The target is a DNA-binding protein inhibitor Id-2-related protein from Gammaproteobacteria.

Target sequence: MPFSTELIEELKVLALFNLDSVNSGIKAHKVAQPEVLAAISRLYAKGLISQPDGGYLTDLGIHCAEQLQSTLRILGATQS

Starting minibinder: SWFLEQEIRKNGKILILTIMDDGKTVILRVIKPDGTVFEKTIPVDDPEELEREVAEFLREQFPELSEESAESLIEQILFTIRYILGL

Predicted structure:
């Protein structure tokens, strides 16, 4: 299933990163929502972010996030 | 303590969003190139007031941004707050 709950959570986390800044980053604390923490960990394991709790997008992560942002822009251009 | 902190570097300034672990408060902080810090603590209990306060602070701290760029930054910050807090 391409839209599993886990994949959707990973996409939401990727959408947090600001692509206008190469040094945009996040850090999640251990008391954050477990689903968010797990998605961040999976993105790290996939090589998309630099730290198990966040950090910065890797080169692969930037590429992935750019494709996501472009898709969201196209889909959202006709919605509020 | 906090749930999530986000750092965005833009136009020589550092914007820091901190989402507090009380689930009720966010802090926006802007650090200018000279080291001066501006900070606003915003409660999240009124969604319309949250949007207004975030937009007002960001437009004040980034007056050099075009309307489109300011709106994009505001919407990004609001998305993060709403996602992390489940709003």
């Amino acid at each position: 299933m391409p839209f599993s709950t886990e994949l959707i959570e990973e996409l939401k986390v990727l959408a947090l990163f600001n692509l206008d800044s190469v040094n945009s980053g996040i850090k999640a604390h251990k008391v954050a929502q477990p689903e968010v923490l797990a998605a961040i960990s999976r993105l790290y394991a996939k090589g998309l972010i630099s730290q198990p709790d966040g950090g910065y997008l890797t080169d692969l992560g930037i590429h992935c996030a750019e494709q996501l942002q472009s898709t969201l822009r196209i889909l959202g251009a006709t919605q509020s | 303590s906090w749930f999530l902190e986000q750092e965005i570097r833009k136009n020589g300034k550092i914007l820091i969003l901190t989402i507090m672990d009380d689930g009720k408060t966010v802090i926006l902080r802007v650090i200018k190139p000279d080291g001066t810090v501006f900070e606003k603590t915003i409660p999240v209990d009124d969604p319309e007031e949250l949007e207004r306060e975030v937009a007002e602070f960001l437009r004040e701290q980034f007056p050099e941004l075009s309307e489109e760029s300011a709106e994009s930054l505001i919407e990004q910050i609001l998305f993060t707050i709403r996602y992390i807090l489940g709003l």

All structures and binding effects here are computed, and only experiments could confirm them.

The first step is R9E, in the binder's first strand, where Arg9 touches target Asn23 and hydrogen-bonds through its backbone to Ser21. For this binder, the swap is predicted to help binding. Glu9 pairs its backbone with target Val22 and Asn23 and adds a side-chain bond to Asn23, while binder Lys10 reaches the backbone of target Asp20. Better strand pairing probably explains the gain, and this design becomes the running best.

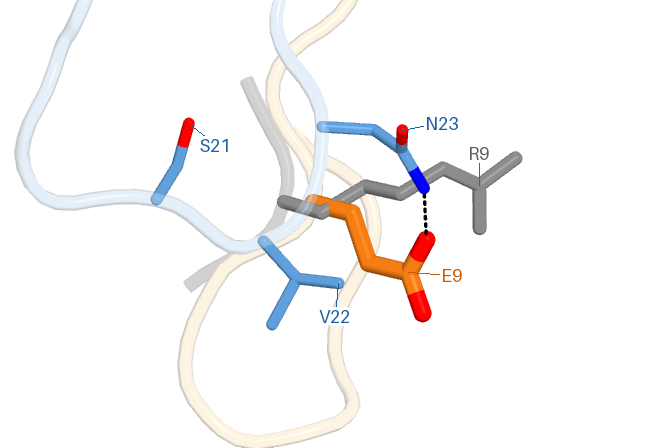
R9E, with the old side chain in gray, the new in orange, and target Ser21, Val22 and Asn23 in blue. Here and below, any dashes link polar atoms that lie close in one sampled model; the text goes by what most predictions agree on, which may be fewer bonds.

Next door, I8N replaces an isoleucine resting against target Asn18. Following the swap, the modelled complex shows impaired binding. Asn8 bonds to target Ser24 but leaves Asn18, and the bonds from binder Lys10 to Asp20 and binder Gln76 to Phe17 disappear. Asparagine may be too short to serve this site.

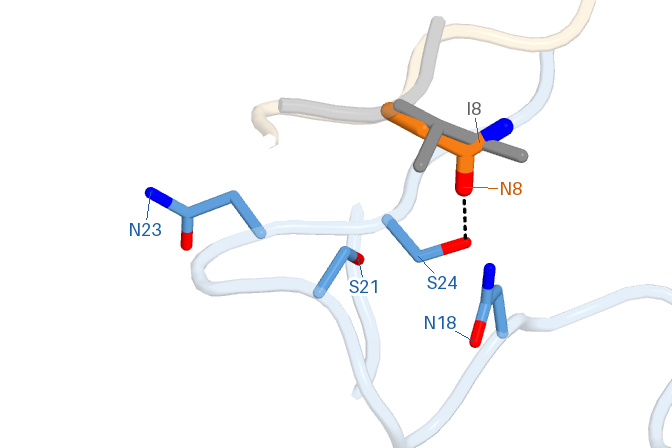
I8N with target Asn18, Ser21, Asn23 and Ser24.

E7I alters a strand residue whose backbone pairs with target Gly25. Introducing it leaves predicted affinity about unchanged. Ile7 keeps the pairing, which needs no particular side chain, and the running best stands.

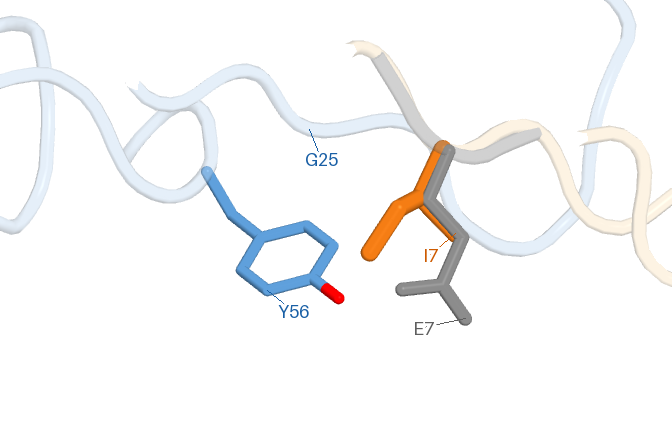
E7I with target Gly25 and Tyr56.

E7D shortens that same Gly25 partner, while S72T changes a serine in the binder's second helix that grazes target Asp20. Engineered into the running best, the pair loosens predicted binding. Asp7 adds a bond to target Tyr56 and binder Glu75 meets target Ser80, but Thr72 has no lasting contact and binder Glu9 unpairs from Val22. Either swap could be responsible.

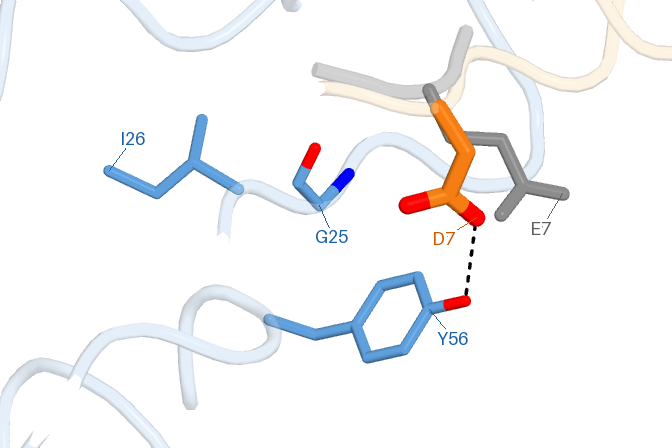
E7D with target Gly25, Ile26 and Tyr56.

The next step combines E7D, again opposite Gly25, with Y83A. Binder Tyr83, in the second helix, bonds to the target's Glu9 and lies against its Lys12, Val13, Leu16 and Val36. With these changes, predicted affinity falls sharply, and the binder cannot be placed reliably. Losing the large ring is the likelier cause, since Asp7 still allowed docking before, but Y83A is not tested alone.

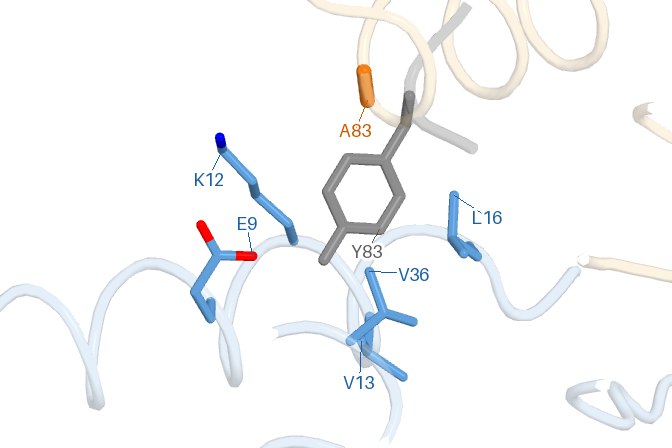
Y83A with target Glu9, Lys12, Val13, Leu16 and Val36.

D21P changes a binder loop residue that only brushes target Val31. The swap is predicted to hinder binding severely. Pro21 makes no stable contact, and although binder Tyr83 gains a backbone bond to target Gln33, binder Trp2 leaves Lys27 and Ala28 and binder Phe3 leaves Ala32. A stiffened loop may displace the start of the first strand.

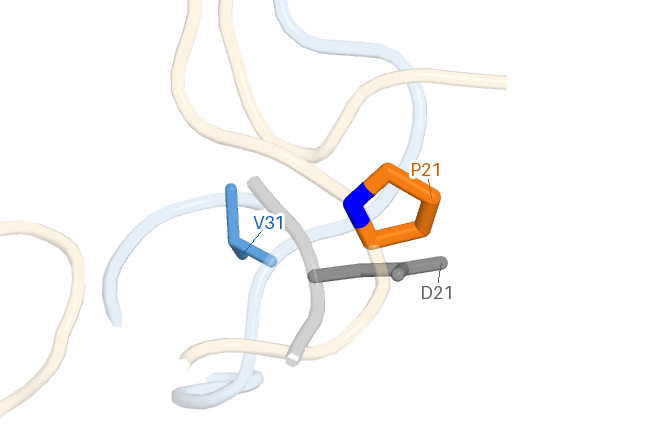
D21P with target Val31.

F3P acts on that strand, where Phe3 pairs with the backbone of target His29 and touches Val31 and Ala32. Following the swap, computed binding is greatly impaired. Pro3 retains a bond to His29 but loses the other contacts, and binder Trp2 slips off target Lys27 and Ala28. Proline lacks an amide hydrogen and probably distorts the strand.

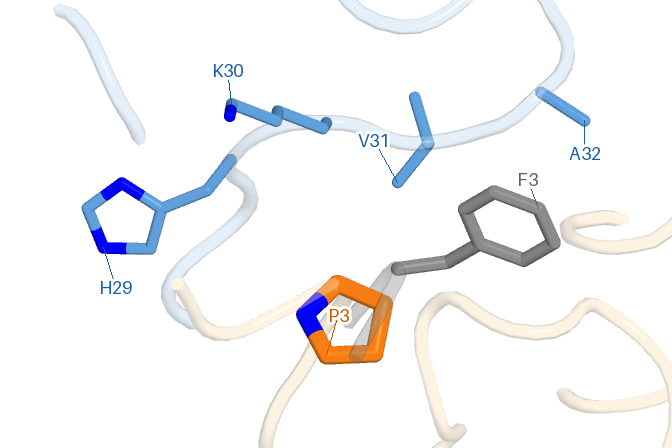
F3P with target His29, Lys30, Val31 and Ala32.

In the second helix, Q76R replaces a glutamine that bonds to target Asn18 and the backbone of Leu16 and Phe17. Introducing it decreases predicted affinity. Arg76 also reaches the backbone of target Ala15, but only touches Asn18. Binder Glu9 trades target Val22 for Ser21, and binder Lys10 releases Asp20, suggesting that the long arginine disturbs the neighboring strand.

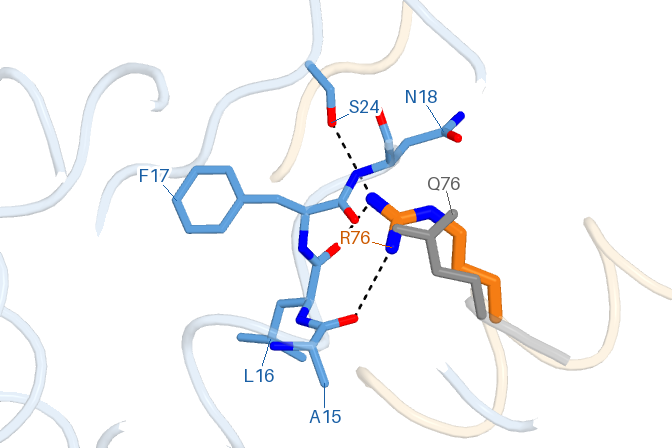
Q76R with target Ala15, Leu16, Phe17 and Asn18.

Y83F removes just the hydroxyl from the tyrosine that bonds to target Glu9 and covers Lys12, Val13, Leu16 and Val36. The swap loosens modelled binding. Phe83 keeps only Lys12 and Leu16, so the hydroxyl appears both to supply a bond and to seat the ring.

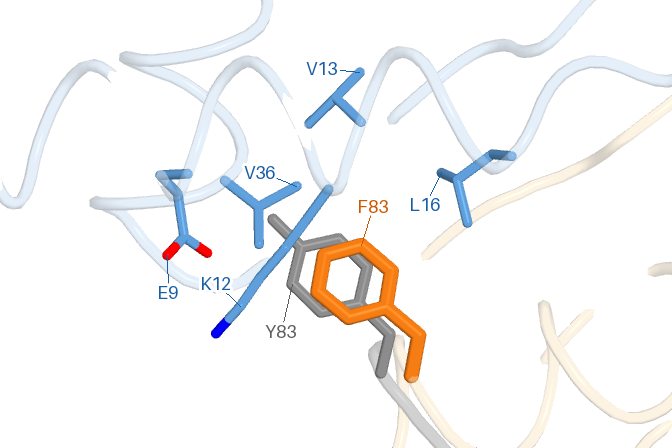
Y83F with target Glu9, Lys12, Val13, Leu16 and Val36.

S1F modifies the binder's first residue, which lightly touches target His29, and predicted affinity falls. Phe1 finds no steady partner. The contacts explain little, though an exposed hydrophobic ring may be a liability.

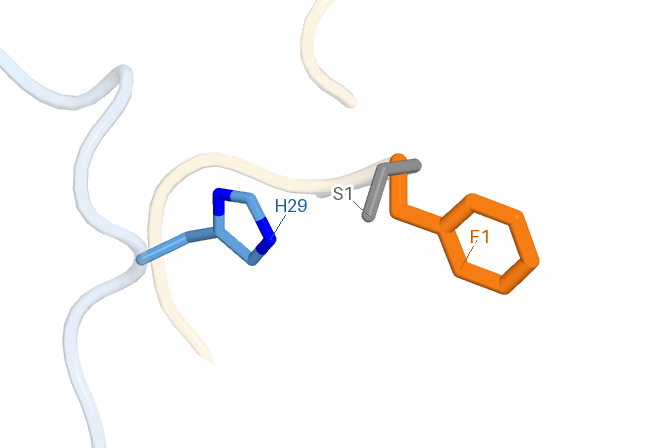
S1F with target His29.

E7S returns to the glutamate paired with target Gly25. For this binder, it is predicted to be roughly neutral. Ser7 preserves the backbone pairing, as isoleucine did, and the running best stays the same.

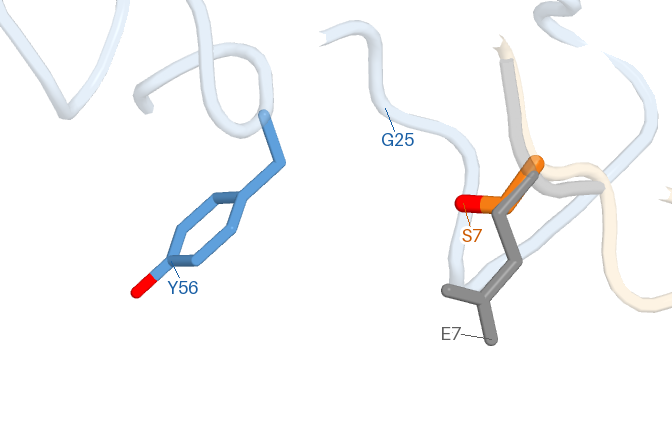
E7S with target Gly25 and Tyr56.

Near the end of the second helix, I84H replaces an isoleucine in slight contact with target Gln33 and Val36. Following the swap, predicted binding is severely impaired, and no dependable binding arrangement emerges. Such light contacts hardly explain this, but a polar ring may fit poorly where the helix meets the target.

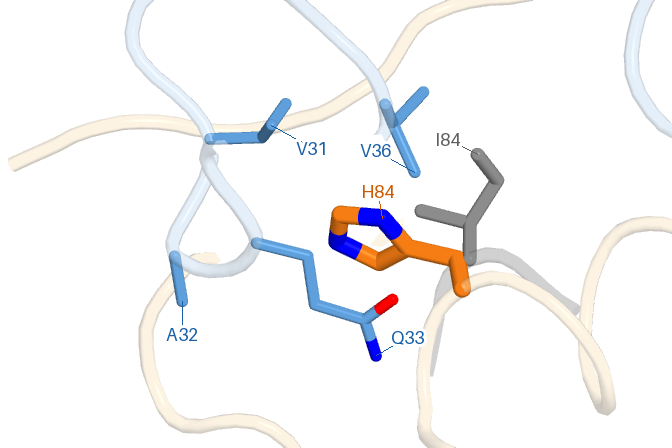
I84H with target Val31, Ala32, Gln33 and Val36.

E9Q and T80V come together: binder Glu9 bonds to target Val22 and Asn23, and binder Thr80 rests on target Leu16. Introducing both decreases predicted affinity. Val80 still touches Leu16, while Gln9 holds Asn23 but loses Val22. Weaker strand pairing is a plausible cause, though the swaps cannot be separated.

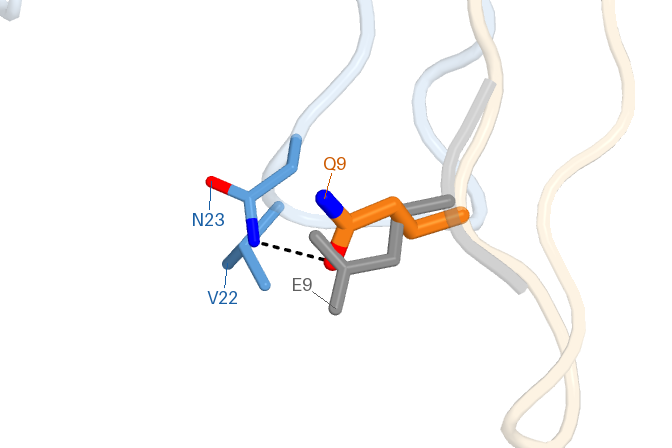
E9Q with target Val22 and Asn23.

W2G removes a tryptophan lying along target Lys27, Ala28 and His29, while I8Q replaces the isoleucine against target Asn18. Engineered into the running best, the pair tightens predicted binding. Gln8 bonds to target Asn18 and Ser21 and touches Ser24. Gly2 only skims His29 and Lys30, but binder Phe3 gains backbone pairing with Lys30. Binder Glu9 unpairs from Asn23, and binder Gln76 loses its bonds to Phe17 and Asn18. Glutamine's reach and glycine's flexibility may each contribute, and both are carried forward.

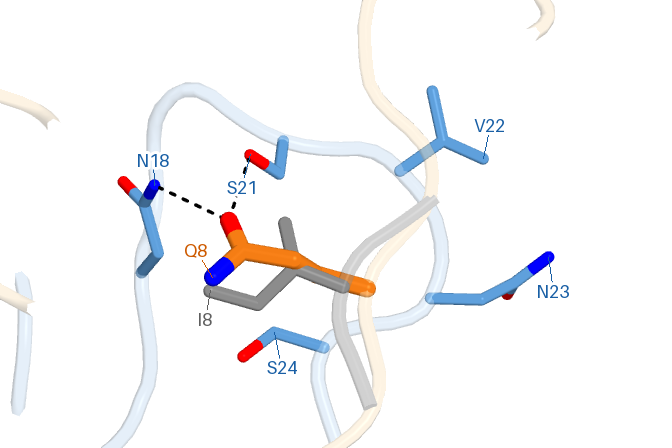
I8Q with target Asn18, Ser21, Asn23 and Ser24.

Q76H changes the helix glutamine, which now bonds to the backbone of target Leu16 and touches Asn18. Predicted affinity rises. His76 keeps these contacts and adds a bond to the backbone of target Ala15. Its compact ring probably reaches these carbonyls without the disturbance arginine brought, and it joins the running best.

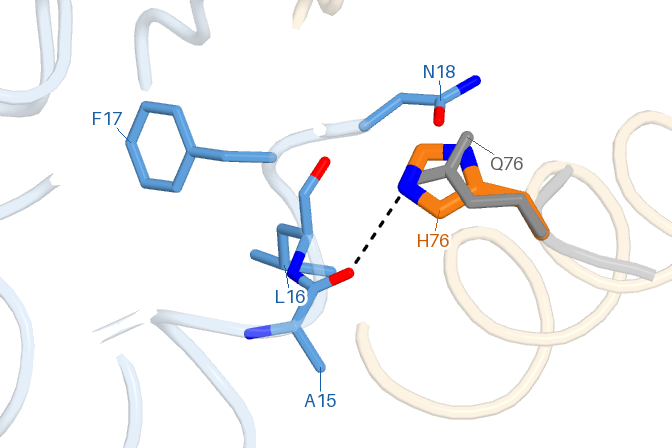
Q76H with target Ala15, Leu16, Phe17 and Asn18.

E7D now comes alone, at a glutamate that pairs with target Gly25 and has acquired a bond to Tyr56. The swap is predicted to hinder binding. Asp7 stays against Gly25 but loses Tyr56. That may not be the whole reason, since the earlier Asp7 design reached Tyr56 and also fared worse; aspartate's low preference for strands could matter.

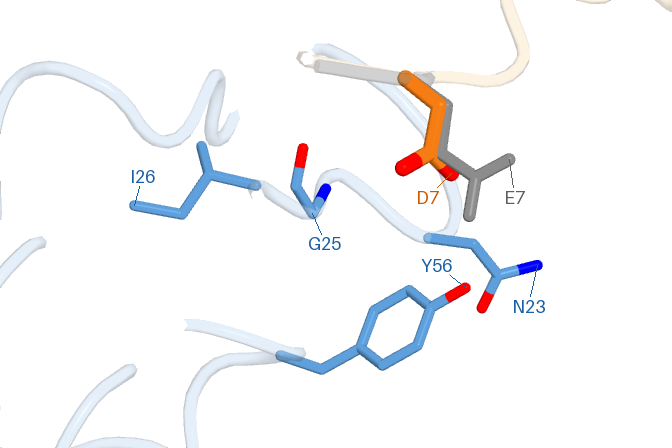
E7D with target Gly25, Ile26 and Tyr56.

F3K alters the residue paired with target His29 and Lys30, and L85F changes a helix leucine grazing target Ala32. Following these swaps, the complex shows impaired predicted binding. Lys3 keeps His29 and touches Ala32 but loses Lys30, Phe85 has no regular partner, and binder Ile84 gains a backbone bond to target Gln33. The shortened pairing may be the cost, but neither swap is isolated.

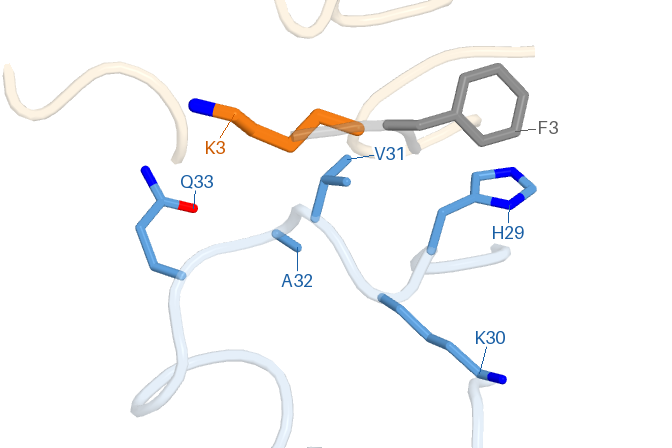
F3K with target His29, Lys30 and Ala32.

E9P replaces the binder glutamate paired with target Val22, and T80Y enlarges the threonine on target Leu16. Introducing them greatly decreases predicted affinity and leaves the binder's position uncertain. Proline could break the strand pairing, tyrosine could crowd the helix contact, or both.

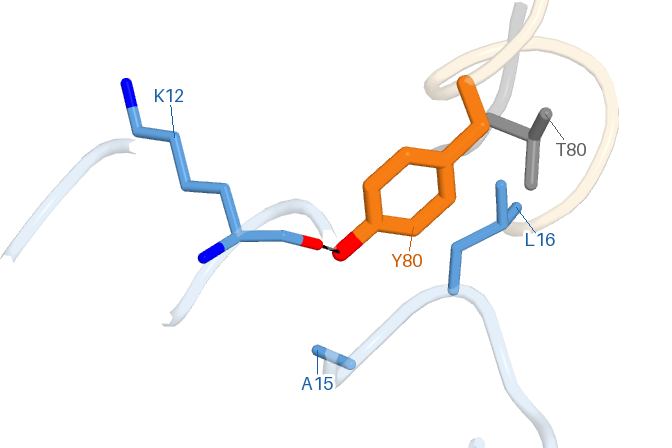
T80Y with target Lys12, Ala15 and Leu16.

E9L changes only that glutamate, which both pairs with and leans on target Val22. The swap loosens predicted binding drastically. Leu9 keeps both interactions, while distant binder Phe3 unpairs from target Lys30. The local contacts do not explain so large a loss, though this site may prefer an acidic side chain.

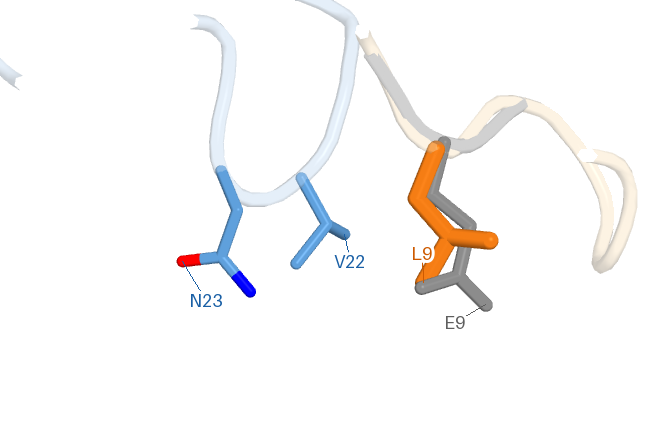
E9L with target Val22 and Asn23.

The best design overall carries W2G, I8Q, R9E and Q76H. It is predicted to bind far better than the start, with a confidently modelled interface.

Final sequence: SGFLEQEQEKNGKILILTIMDDGKTVILRVIKPDGTVFEKTIPVDDPEELEREVAEFLREQFPELSEESAESLIEHILFTIRYILGL

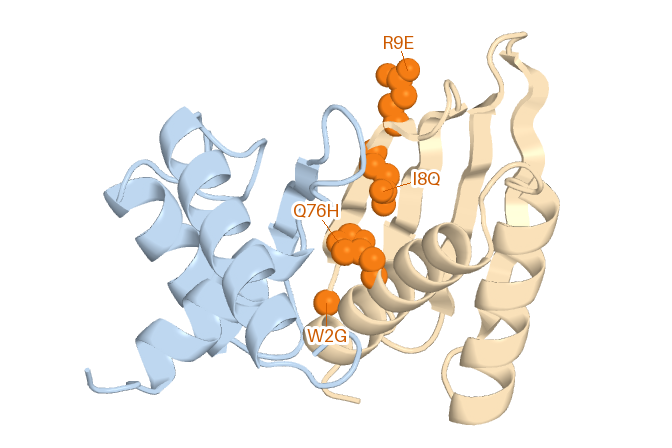
The whole final complex, with the target in pale blue, the binder in pale orange and the changed side chains as orange spheres.

The predictions favor a binder that holds this target with a strand and a helix. Binder positions 3, 5, 7 and 9 pair through their backbones with target His29 and Lys30, Lys27, Gly25 and Val22, respectively. Phenylalanine is preferred at 3 and glutamate at 9, while position 7 accepts glutamate, isoleucine or serine. Glutamine at 8 suits the polar patch of target Asn18, Ser21 and Ser24, and position 2 can do without a large ring.

On the helix, the predictions favor histidine at 76, bonding to the backbone of target Ala15 and Leu16, with binder Phe79 and Thr80 covering Leu16. Position 83 calls for tyrosine, whose ring lies on the target's helical surface and whose hydroxyl reaches target Glu9, and position 84 for a hydrophobic residue such as isoleucine. The models disfavor proline in the pairing strand or at loop position 21, phenylalanine at 1, aspartate at 7, asparagine at 8, leucine at 9, arginine at 76 and histidine at 84.